User: The target is a 2OG-Fe(II) oxygenase from Sphingomonas: MSGNAPVFIRHDFLDEATADGLLDYALAHREAFQSTRIGIKDRAREDPQNRISVASRDLGPFRPLLNDMVAAGVPEMLTALAMTPISIAKIELEVVAHGDGAFYSRHIDLNPHRQAATIRALSGVYYFHARPRAFSGGALRLYPSATGATDKFINVDPAHNSLAVFPSWVVHEVMPVRCPSNRFEDSRFSVNCWVHVLRKPG
The starting antibody Fv is: VH: QVQLQESGPGLVKPSETLSLTCAVSGYSISVEYNWGWIRQPPGKGLEWIGSILVLLIITYNPSLKSRVTISVDTSKNQFSLKLSSVTAADTAVYYCAGGEVRIGGFDNWGQGTLVTVSS VL: QSVLTQPPSVSAAPGQKVTISCSGSSSNIGYYGVSWYQQLPGTAPKLLIYDNNKRPSGIPDRFSGSKSGTSATLGITGLQTGDEADYYCGTQSSWFDLVFGGGTKLEIK

Predicted structure:
């Protein structure tokens, strides 16, 4: 347990028909995707120096399906990550598309807003894309230091139909994506799956 | 500013349990901080005992793991250390400490409390 | 013995420069960020350096940190008599566990 990288990967997370359906849904609802932001609550803003992508909260019928799949997986995730048991407060889902030149610089997902009732404990990223893969790059890079100022890292490939899970305080980034066509359907798609706990038991 | 203060008995008999509490003031114990216990035998170096990482992981020095328990009482804004089956080798100054997760180390320390293990 | 090796002591005159080494392995210093702590006589440790070379607010730039391979170094320039203290390196031994070096006593003539 000590010394292992704090990432758990589940391959073949959805059945193939469901994964294909999710891609079809995202493509059919491309107009719901908006430029992503950085920041907390009403201070969130676009920051192209640090993040370029588009995201949507419209997962349609896939929202309850992914919510239930992720929730059911939490016990295994906690065991694999050597974490103590948690009570799920909610699961936050967001579908993201990384097109040509898209990226996300080093950050943590832990949101220490003092007034928030819940906080992210686990960060999951479910990957899906057209096959054959029409982009390159876009690895999830995890850093073993508090600020990420290091030459050591672990790369996680955005493999189709896989879920990668790590503790939300781990420094990470999305490496630049190259998508020569620059077509939306050729993007690196993911669903962010944040498992929340109550910020304060007492 | 965040302040930490250790408390507990300064004398513990061999084979008994050492029990200390760290009171945190100026900040509510939350998931954005790491908290820890470190000890220092007289005239010797620092030894990490264990940590609470963002209230989600409690981890211990492998050499002490079988005897140590760290816990949190958020309603009292305190965290605690229990070390069972003590011997004279456990005589040390005990520090509690904390640090923001972004630092990765401990930037706030208590003043330390000496615990002597003696019959 | 500590998995992180520091010289037991170093000495220098006021105004001079000193370095303190911390030697580890690929599984600790070679992989994780290094912190340095100052412990003045009779006091708790104080964080000087985190994540190899970063200073917390309030730490003067005459304190510096660096890392090369499996070794880390604390540098102190413009030595003052108030710098006489024990200095500890610390790092992770795994993603969650910590370890300290044995400590180095800095003596100022």
């Amino acid at each position: 347990m000590s010394g292992n990288a704090p990432v758990f990967i589940r391959h073949d997370f959805l059945d193939e028909a469901t994964a294909d359906g999710l891609l079809d849904y995202a493509l059919a609802h491309r107009e719901a995707f908006q430029s992503t932001r950085i920041g907390i609550k009403d201070r969130a803003r676009e920051d192209p120096q640090n993040r370029i992508s588009v995201a949507s909260r419209d997962l349609g019928p896939f929202r309850p399906l992914l919510n239930d799949m992720v929730a059911a997986g939490v016990p295994e995730m906690l065991t694999a990550l050597a974490m103590t048991p948690i009570s799920i407060a909610k699961i936050e889902l967001e579908v993201v598309a990384h097109g040509d030149g898209a990226f996300y610089s080093r950050h943590i997902d832990l949101n220490p807003h003092r007034q928030a009732a819940t906080i992210r404990a686990l960060s999951g990223v479910y990957y899906f894309h057209a096959r054959p893969r029409a982009f390159s790059g876009g690895a999830l890079r995890l850093y073993p230091s508090a600020t990420g100022a290091t030459d050591k890292f672990i790369n996680v490939d955005p493999a189709h139909n896989s879920l990668a899970v790590f503790p939300s305080w781990v420094v990470h980034e999305v490496m630049p994506v190259r998508c020569p066509s620059n077509r939306f359907e050729d993007s690196r798609f993911s669903v962010n799956c944040w498992v929340h706990v109550l910020r304060k038991p007492g | 500013q965040v302040q930490l203060q250790e408390s507990g008995p300064g004398l513990v008999k061999p084979s008994e349990t050492l029990s200390l509490t760290c009171a945190v003031s100026g900040y509510s114990i939350s998931v954005e901080y790491n908290w820890g216990w470190i000890r220092q035998p007289p005239g010797k170096g620092l030894e990490w005992i264990g940590s609470i990482l963002v209230l989600l992981i409690i981890t211990y020095n492998p050499s002490l793991k079988s005897r140590v328990t760290i816990s949190v009482d958020t309603s009292k804004n305190q965290f605690s250390l229990k070390l069972s089956s003590v011997t004279a080798a456990d005589t040390a100054v005990y520090y509690c400490a904390g640090g923001e997760v972004r630092i990765g180390g401990f930037d706030n320390w208590g003043q330390g409390t000496l615990v002597t293990v003696s019959s | 013995q500590s998995v992180l090796t520091q010289p037991p002591s170093v000495s220098a005159a006021p105004g001079q420069k000193v370095t303190i080494s911390c030697s580890g392995s690929s599984s600790n210093i070679g992989y994780y960020g290094v912190s340095w702590y100052q412990q003045l006589p009779g006091t708790a440790p104080k964080l000087l350096i985190y994540d190899n070379n970063k200073r917390p607010s309030g730490i003067p730039d005459r304190f510096s940190g660096s890392k090369s391979g499996t070794s880390a170094t604390l540098g102190i320039t413009g030595l003052q008599t108030g710098d006489e203290a024990d200095y500890y390196c610390g790092t992770q031994s795994s993603w969650f566990d910590l370890v300290f070096g044995g400590g180095t006593k800095l003596e100022i003539k």
Where do they meet?

Expert: Mostly on target loops. The heavy chain (HC) covers Met83, Thr84, Ile119, Trp169 and Arg199, while the light chain (LC) meets the N-terminus and the stretch from Tyr143 to Ile154. Numbering is sequential along each chain, and residues marked HC or LC are the binder's, the rest the target's. All structures and binding outcomes here come from computation, not experiment. Each trial is compared with the parent, the best design so far.

User: Will the target be bound less tightly after LC Q92M?

Expert: Yes, far less tightly, the prediction says. LC Gln92 only grazes Pro144, and the methionine variant has no reliable pose. So faint a contact does not explain the loss.

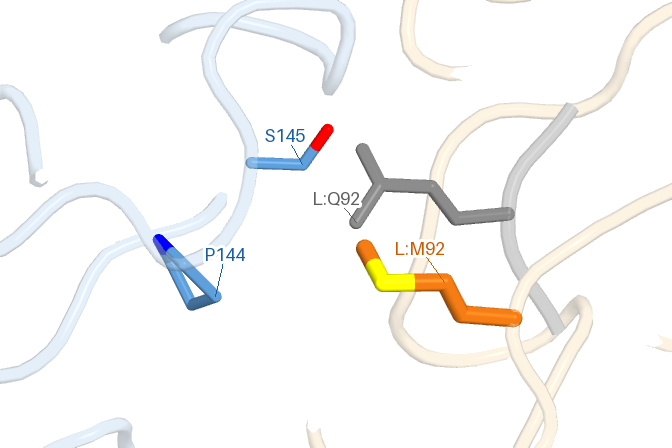
LC Q92M near Pro144 and Ser145, with the old side chain gray, the new one orange and target residues blue. In every panel, a dashed line is a polar contact in that particular model; only those that persist from model to model count as bonds in the text.

User: Does the LC G33A variant bind more tightly than the parent?

Expert: No, predicted binding is weaker. LC Gly33 brushes Ser145, and alanine also brushes Ala149. HC Glu32 gains a hydrogen bond to Asn111, but Thr147 loses its backbone bond to LC Asp51 and its contact with LC Lys54, which may be the cost.

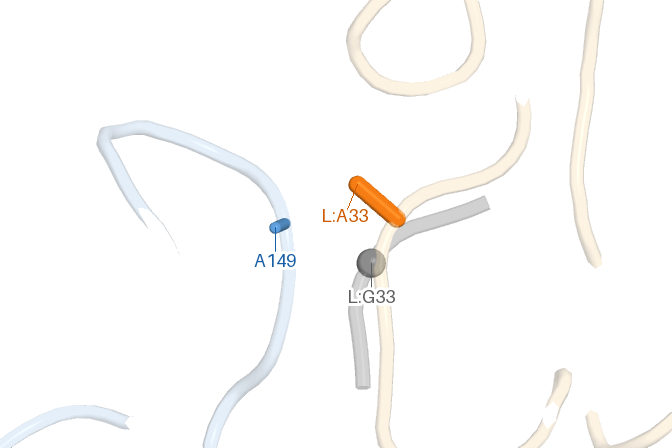
LC G33A beside Ala149.

User: Say HC I57K goes in. Gain, loss, or no real change?

Expert: A predicted gain, making this the new parent. HC Ile57 lies against Met83 and Trp169. Lysine keeps the Trp169 contact and hydrogen-bonds to the backbone of Leu81 and Ala82, while LC Phe96 also reaches Trp169. Lysine probably fits because its hydrocarbon stem can rest on the ring while its amine reaches the carbonyls.

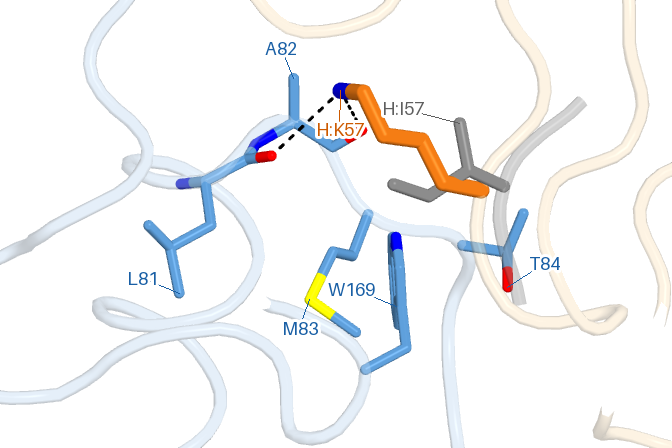
HC I57K with Leu81, Ala82, Met83 and Trp169.

User: Does the variant with HC R102K, HC I103V and LC F96L lose or gain affinity?

Expert: It loses a great deal of predicted affinity. In the parent, HC Arg102 rests on Ile108, HC Ile103 skims Ala146, and LC Phe96 touches Pro6 and Trp169. The variant cannot be placed with confidence. Losing the aromatic ring may matter, but no replacement is isolated.

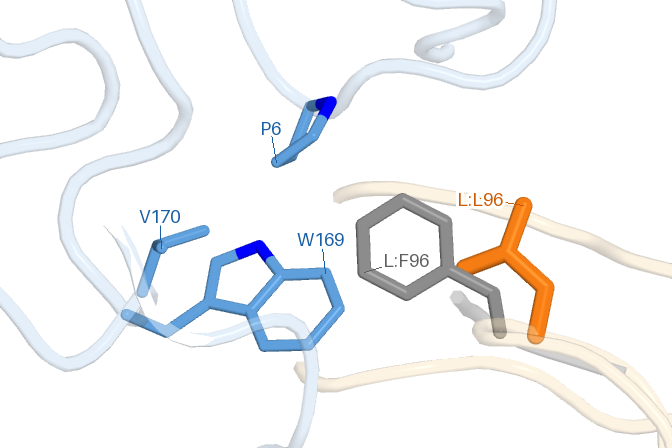
LC F96L near Pro6, Trp169 and Val170.

User: Is the hold looser after HC S28Q, LC W95G and LC F96V?

Expert: Yes, much looser in the model, with no dependable pose. HC Ser28 hardly meets Lys200, but LC Trp95 spans Asn4 to Pro6, Leu142 to Pro144, and Ile154. Removing its ring along with that of LC Phe96 plausibly empties a broad hydrophobic contact.

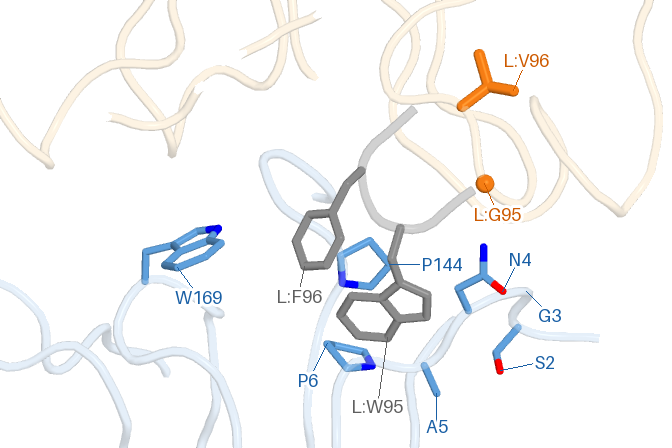
LC W95G and F96V near Pro6, Pro144 and Trp169, with the variant laid onto the parent's pose.

User: Do HC I103T, LC G30Q and LC G33N together tighten binding?

Expert: No, predicted binding is essentially unchanged, and the parent stays. The first two replacements give up faint contacts with Ala146 and Lys152. LC Asn33 bonds to the Thr147 backbone, where glycine has no steady partner. LC Tyr31 leaves Pro144 and bonds to Thr150, and LC Tyr32 gains Lys152, so the changes may cancel.

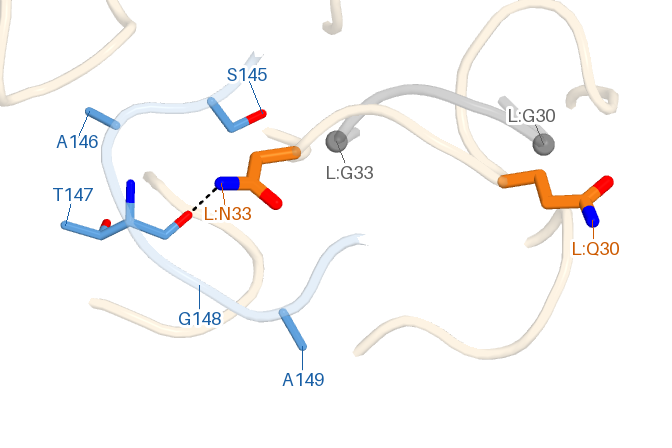
LC G33N and G30Q by the loop from Ser145 to Ala149.

User: Suppose we make HC L53I, LC Y32H and LC Q92S. Gain, loss, or neither?

Expert: A large predicted loss, with a shifted pose. HC Ile53 still meets Trp169, and LC Ser92 still only grazes the target. LC His32 keeps Pro144 but lacks the tyrosine's bond to the Ser2 backbone. LC Ser94 gains bonds to Pro144, while HC Lys57 loses Leu81, HC Val101 trades Trp169 for Leu110, and LC Trp95 loses Leu142. The shift may cost more than any one side chain.

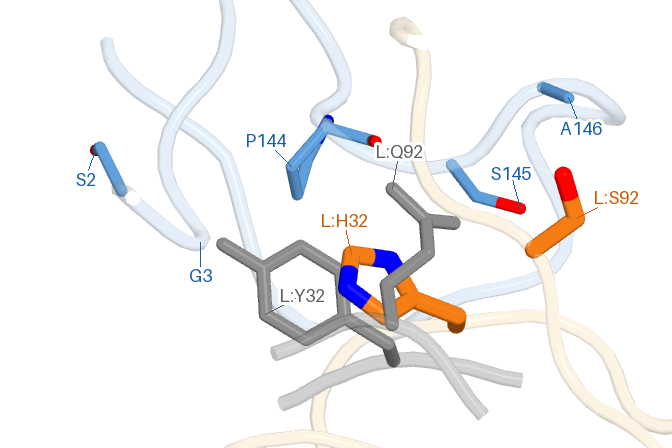
LC Y32H and Q92S near Ser2, Pro144 and Ser145.

User: Does affinity rise or fall with HC V31P, LC Y31S and LC W95N?

Expert: Computed affinity falls steeply, and no trustworthy pose emerges. In the parent, HC Val31 contacts Ile119, and LC Tyr31 lies against Met1, Pro144 and Lys152. Small polar residues probably cannot cover what LC Tyr31 and LC Trp95 do, though the blame cannot be divided.

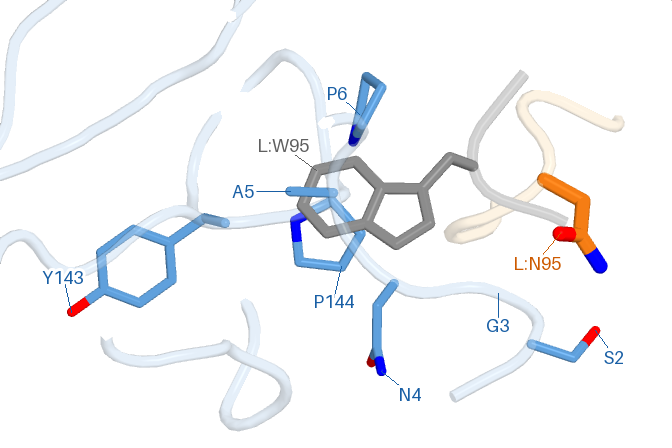
LC W95N near Asn4, Pro6, Tyr143 and Pro144.

User: Will LC S94A weaken binding?

Expert: Yes, greatly, according to the model. LC Ser94 just brushes Asn4. Alanine sits against Pro144, and its backbone bonds to Pro144 and Trp169. But the pose shifts: HC Lys57 again loses Leu81, HC Val101 loses Trp169, and LC Trp95 gains Trp169 while leaving Ala5. The new contacts apparently fail to repay the rearrangement.

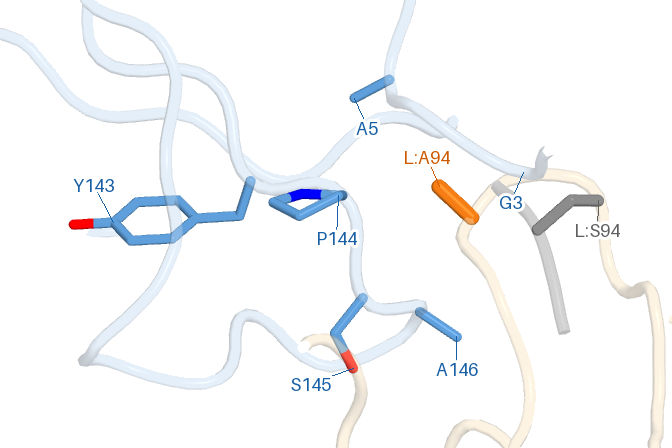
LC S94A near Ala5, Pro144 and Ser145, with the parent laid onto the new pose.

User: With HC V31P, HC I58L and LC G33T, is binding tighter than the parent's?

Expert: Yes, it is predicted to be tighter, and all three are carried forward. HC Pro31 keeps Ile119 and adds Arg199. HC Leu58 settles on Thr84, which isoleucine only skims, and LC Thr33 rests on Ser145, where glycine makes no steady contact. Each seems to fill a little space, but none can be credited alone.

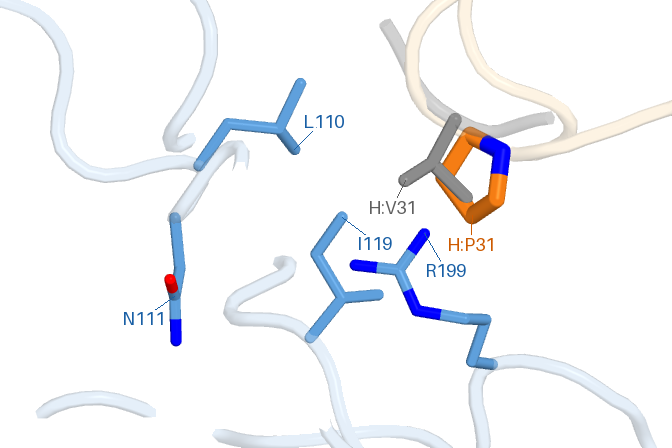
HC V31P with Leu110, Asn111, Ile119 and Arg199.

User: Say HC P31V, HC E100D and LC W95N go in. What happens to binding?

Expert: A large predicted loss, without a credible pose. The replacements remove the proline lying on Ile119 and Arg199, shorten HC Glu100, which has no steady partner, and strip the tryptophan from between Pro6 and Pro144. Every variant lacking LC Trp95 fares this way, which points to that ring, although it is never replaced alone.

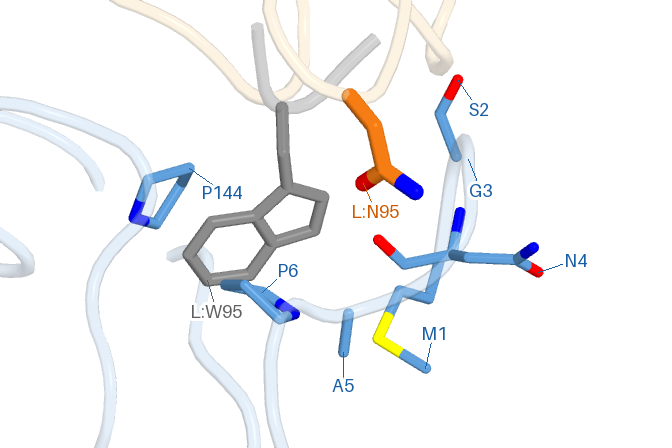
LC W95N near Ala5, Pro6 and Pro144, with the variant laid onto the parent's pose.

User: Is affinity gained or lost with HC L58I, LC Y31Q and LC Y32F?

Expert: Lost, by the prediction. HC Ile58 still meets Thr84, and LC Phe32 still meets Pro144. LC Gln31 keeps Lys152 but drops the tyrosine's contacts with Met1, Ser2 and Pro144, making it the likeliest cause. However, HC Tyr27 also loses Arg114, and LC Trp95 loses Ala5.

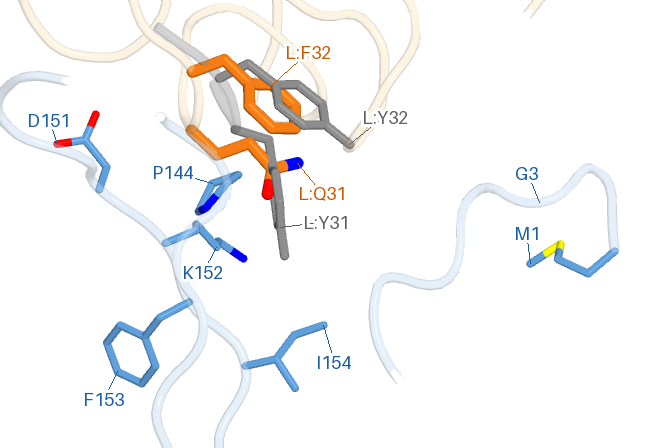
LC Y31Q and Y32F near Met1, Pro144 and Lys152.

User: Will the target be held less tightly after LC T33Q?

Expert: No, about equally tightly in the model, so threonine stays. Glutamine keeps the Ser145 contact and adds a hydrogen bond to Thr150. That bond may merely replace one with water.

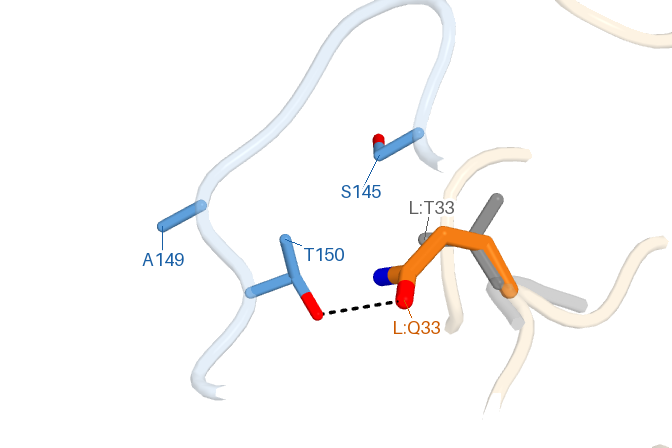
LC T33Q with Ser145, Ala149 and Thr150.

User: Does HC V54Q bind more tightly than the parent?

Expert: No, predicted binding is far weaker. Both valine and glutamine lie against Trp169. HC Lys57 gains packing on Ala82, but HC Tyr27 loses its bond to Arg114 and LC Trp95 loses Ile154. A longer, polar side chain probably suits this hydrophobic spot poorly and unsettles contacts farther away.

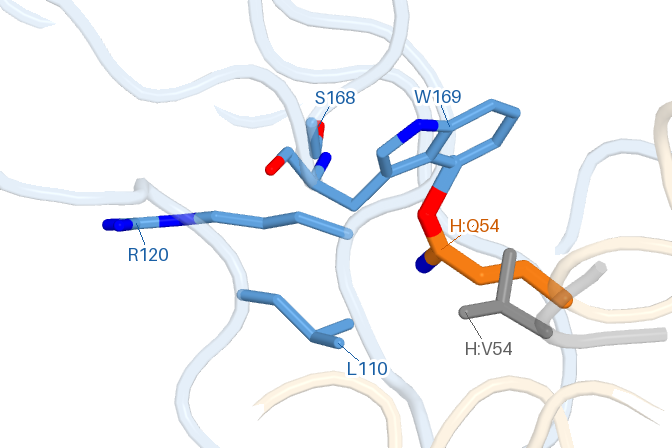
HC V54Q near Leu110, Ser168 and Trp169.

User: Which design is best overall?

Expert: The one carrying HC V31P, HC I57K, HC I58L and LC G33T. It is predicted to bind far better than the start, with a confidently modelled interface.

Its sequence is: VH: QVQLQESGPGLVKPSETLSLTCAVSGYSISPEYNWGWIRQPPGKGLEWIGSILVLLKLTYNPSLKSRVTISVDTSKNQFSLKLSSVTAADTAVYYCAGGEVRIGGFDNWGQGTLVTVSS VL: QSVLTQPPSVSAAPGQKVTISCSGSSSNIGYYTVSWYQQLPGTAPKLLIYDNNKRPSGIPDRFSGSKSGTSATLGITGLQTGDEADYYCGTQSSWFDLVFGGGTKLEIK

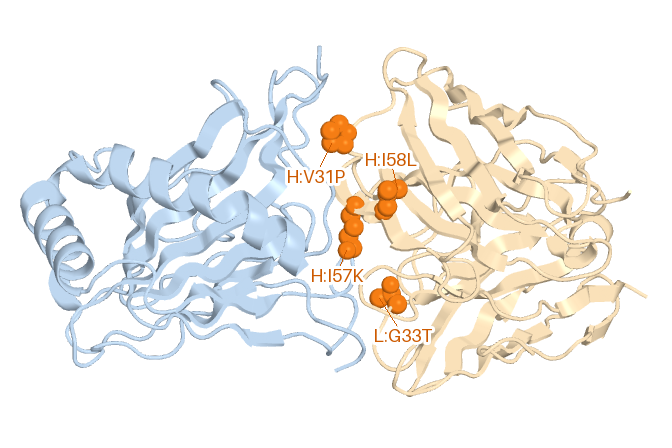
The whole final complex, with the target pale blue, the binder pale orange and side chains that differ from the start as orange spheres.

User: What does this target want from a binder?

Expert: The predictions favor two largely hydrophobic patches. Around Trp169, they favor aliphatic side chains at HC Leu53, Val54, Leu56 and Val101, with HC Lys57 reaching the backbone of Leu81 and Ala82. HC Leu56 also hydrogen-bonds to Thr84. Around Pro6 and Pro144, they favor aromatic rings at LC Tyr31, Tyr32, Trp95 and Phe96, though that evidence comes from combined replacements.

At the rim, the best design has HC Pro31 on Ile119, HC Leu58 on Thr84, a salt bridge from HC Glu32 to Arg199, and hydrogen bonds from HC Tyr27 to Arg114 and LC Asp51 to Thr147. LC position 33 accepts threonine or glutamine.

The predictions argue against shrinking the LC aromatics, putting glutamine at HC position 54, or disturbing LC Gln92 and Ser94, however slight their contacts look. An extra hydrogen bond is not enough, especially when it comes with a shifted pose.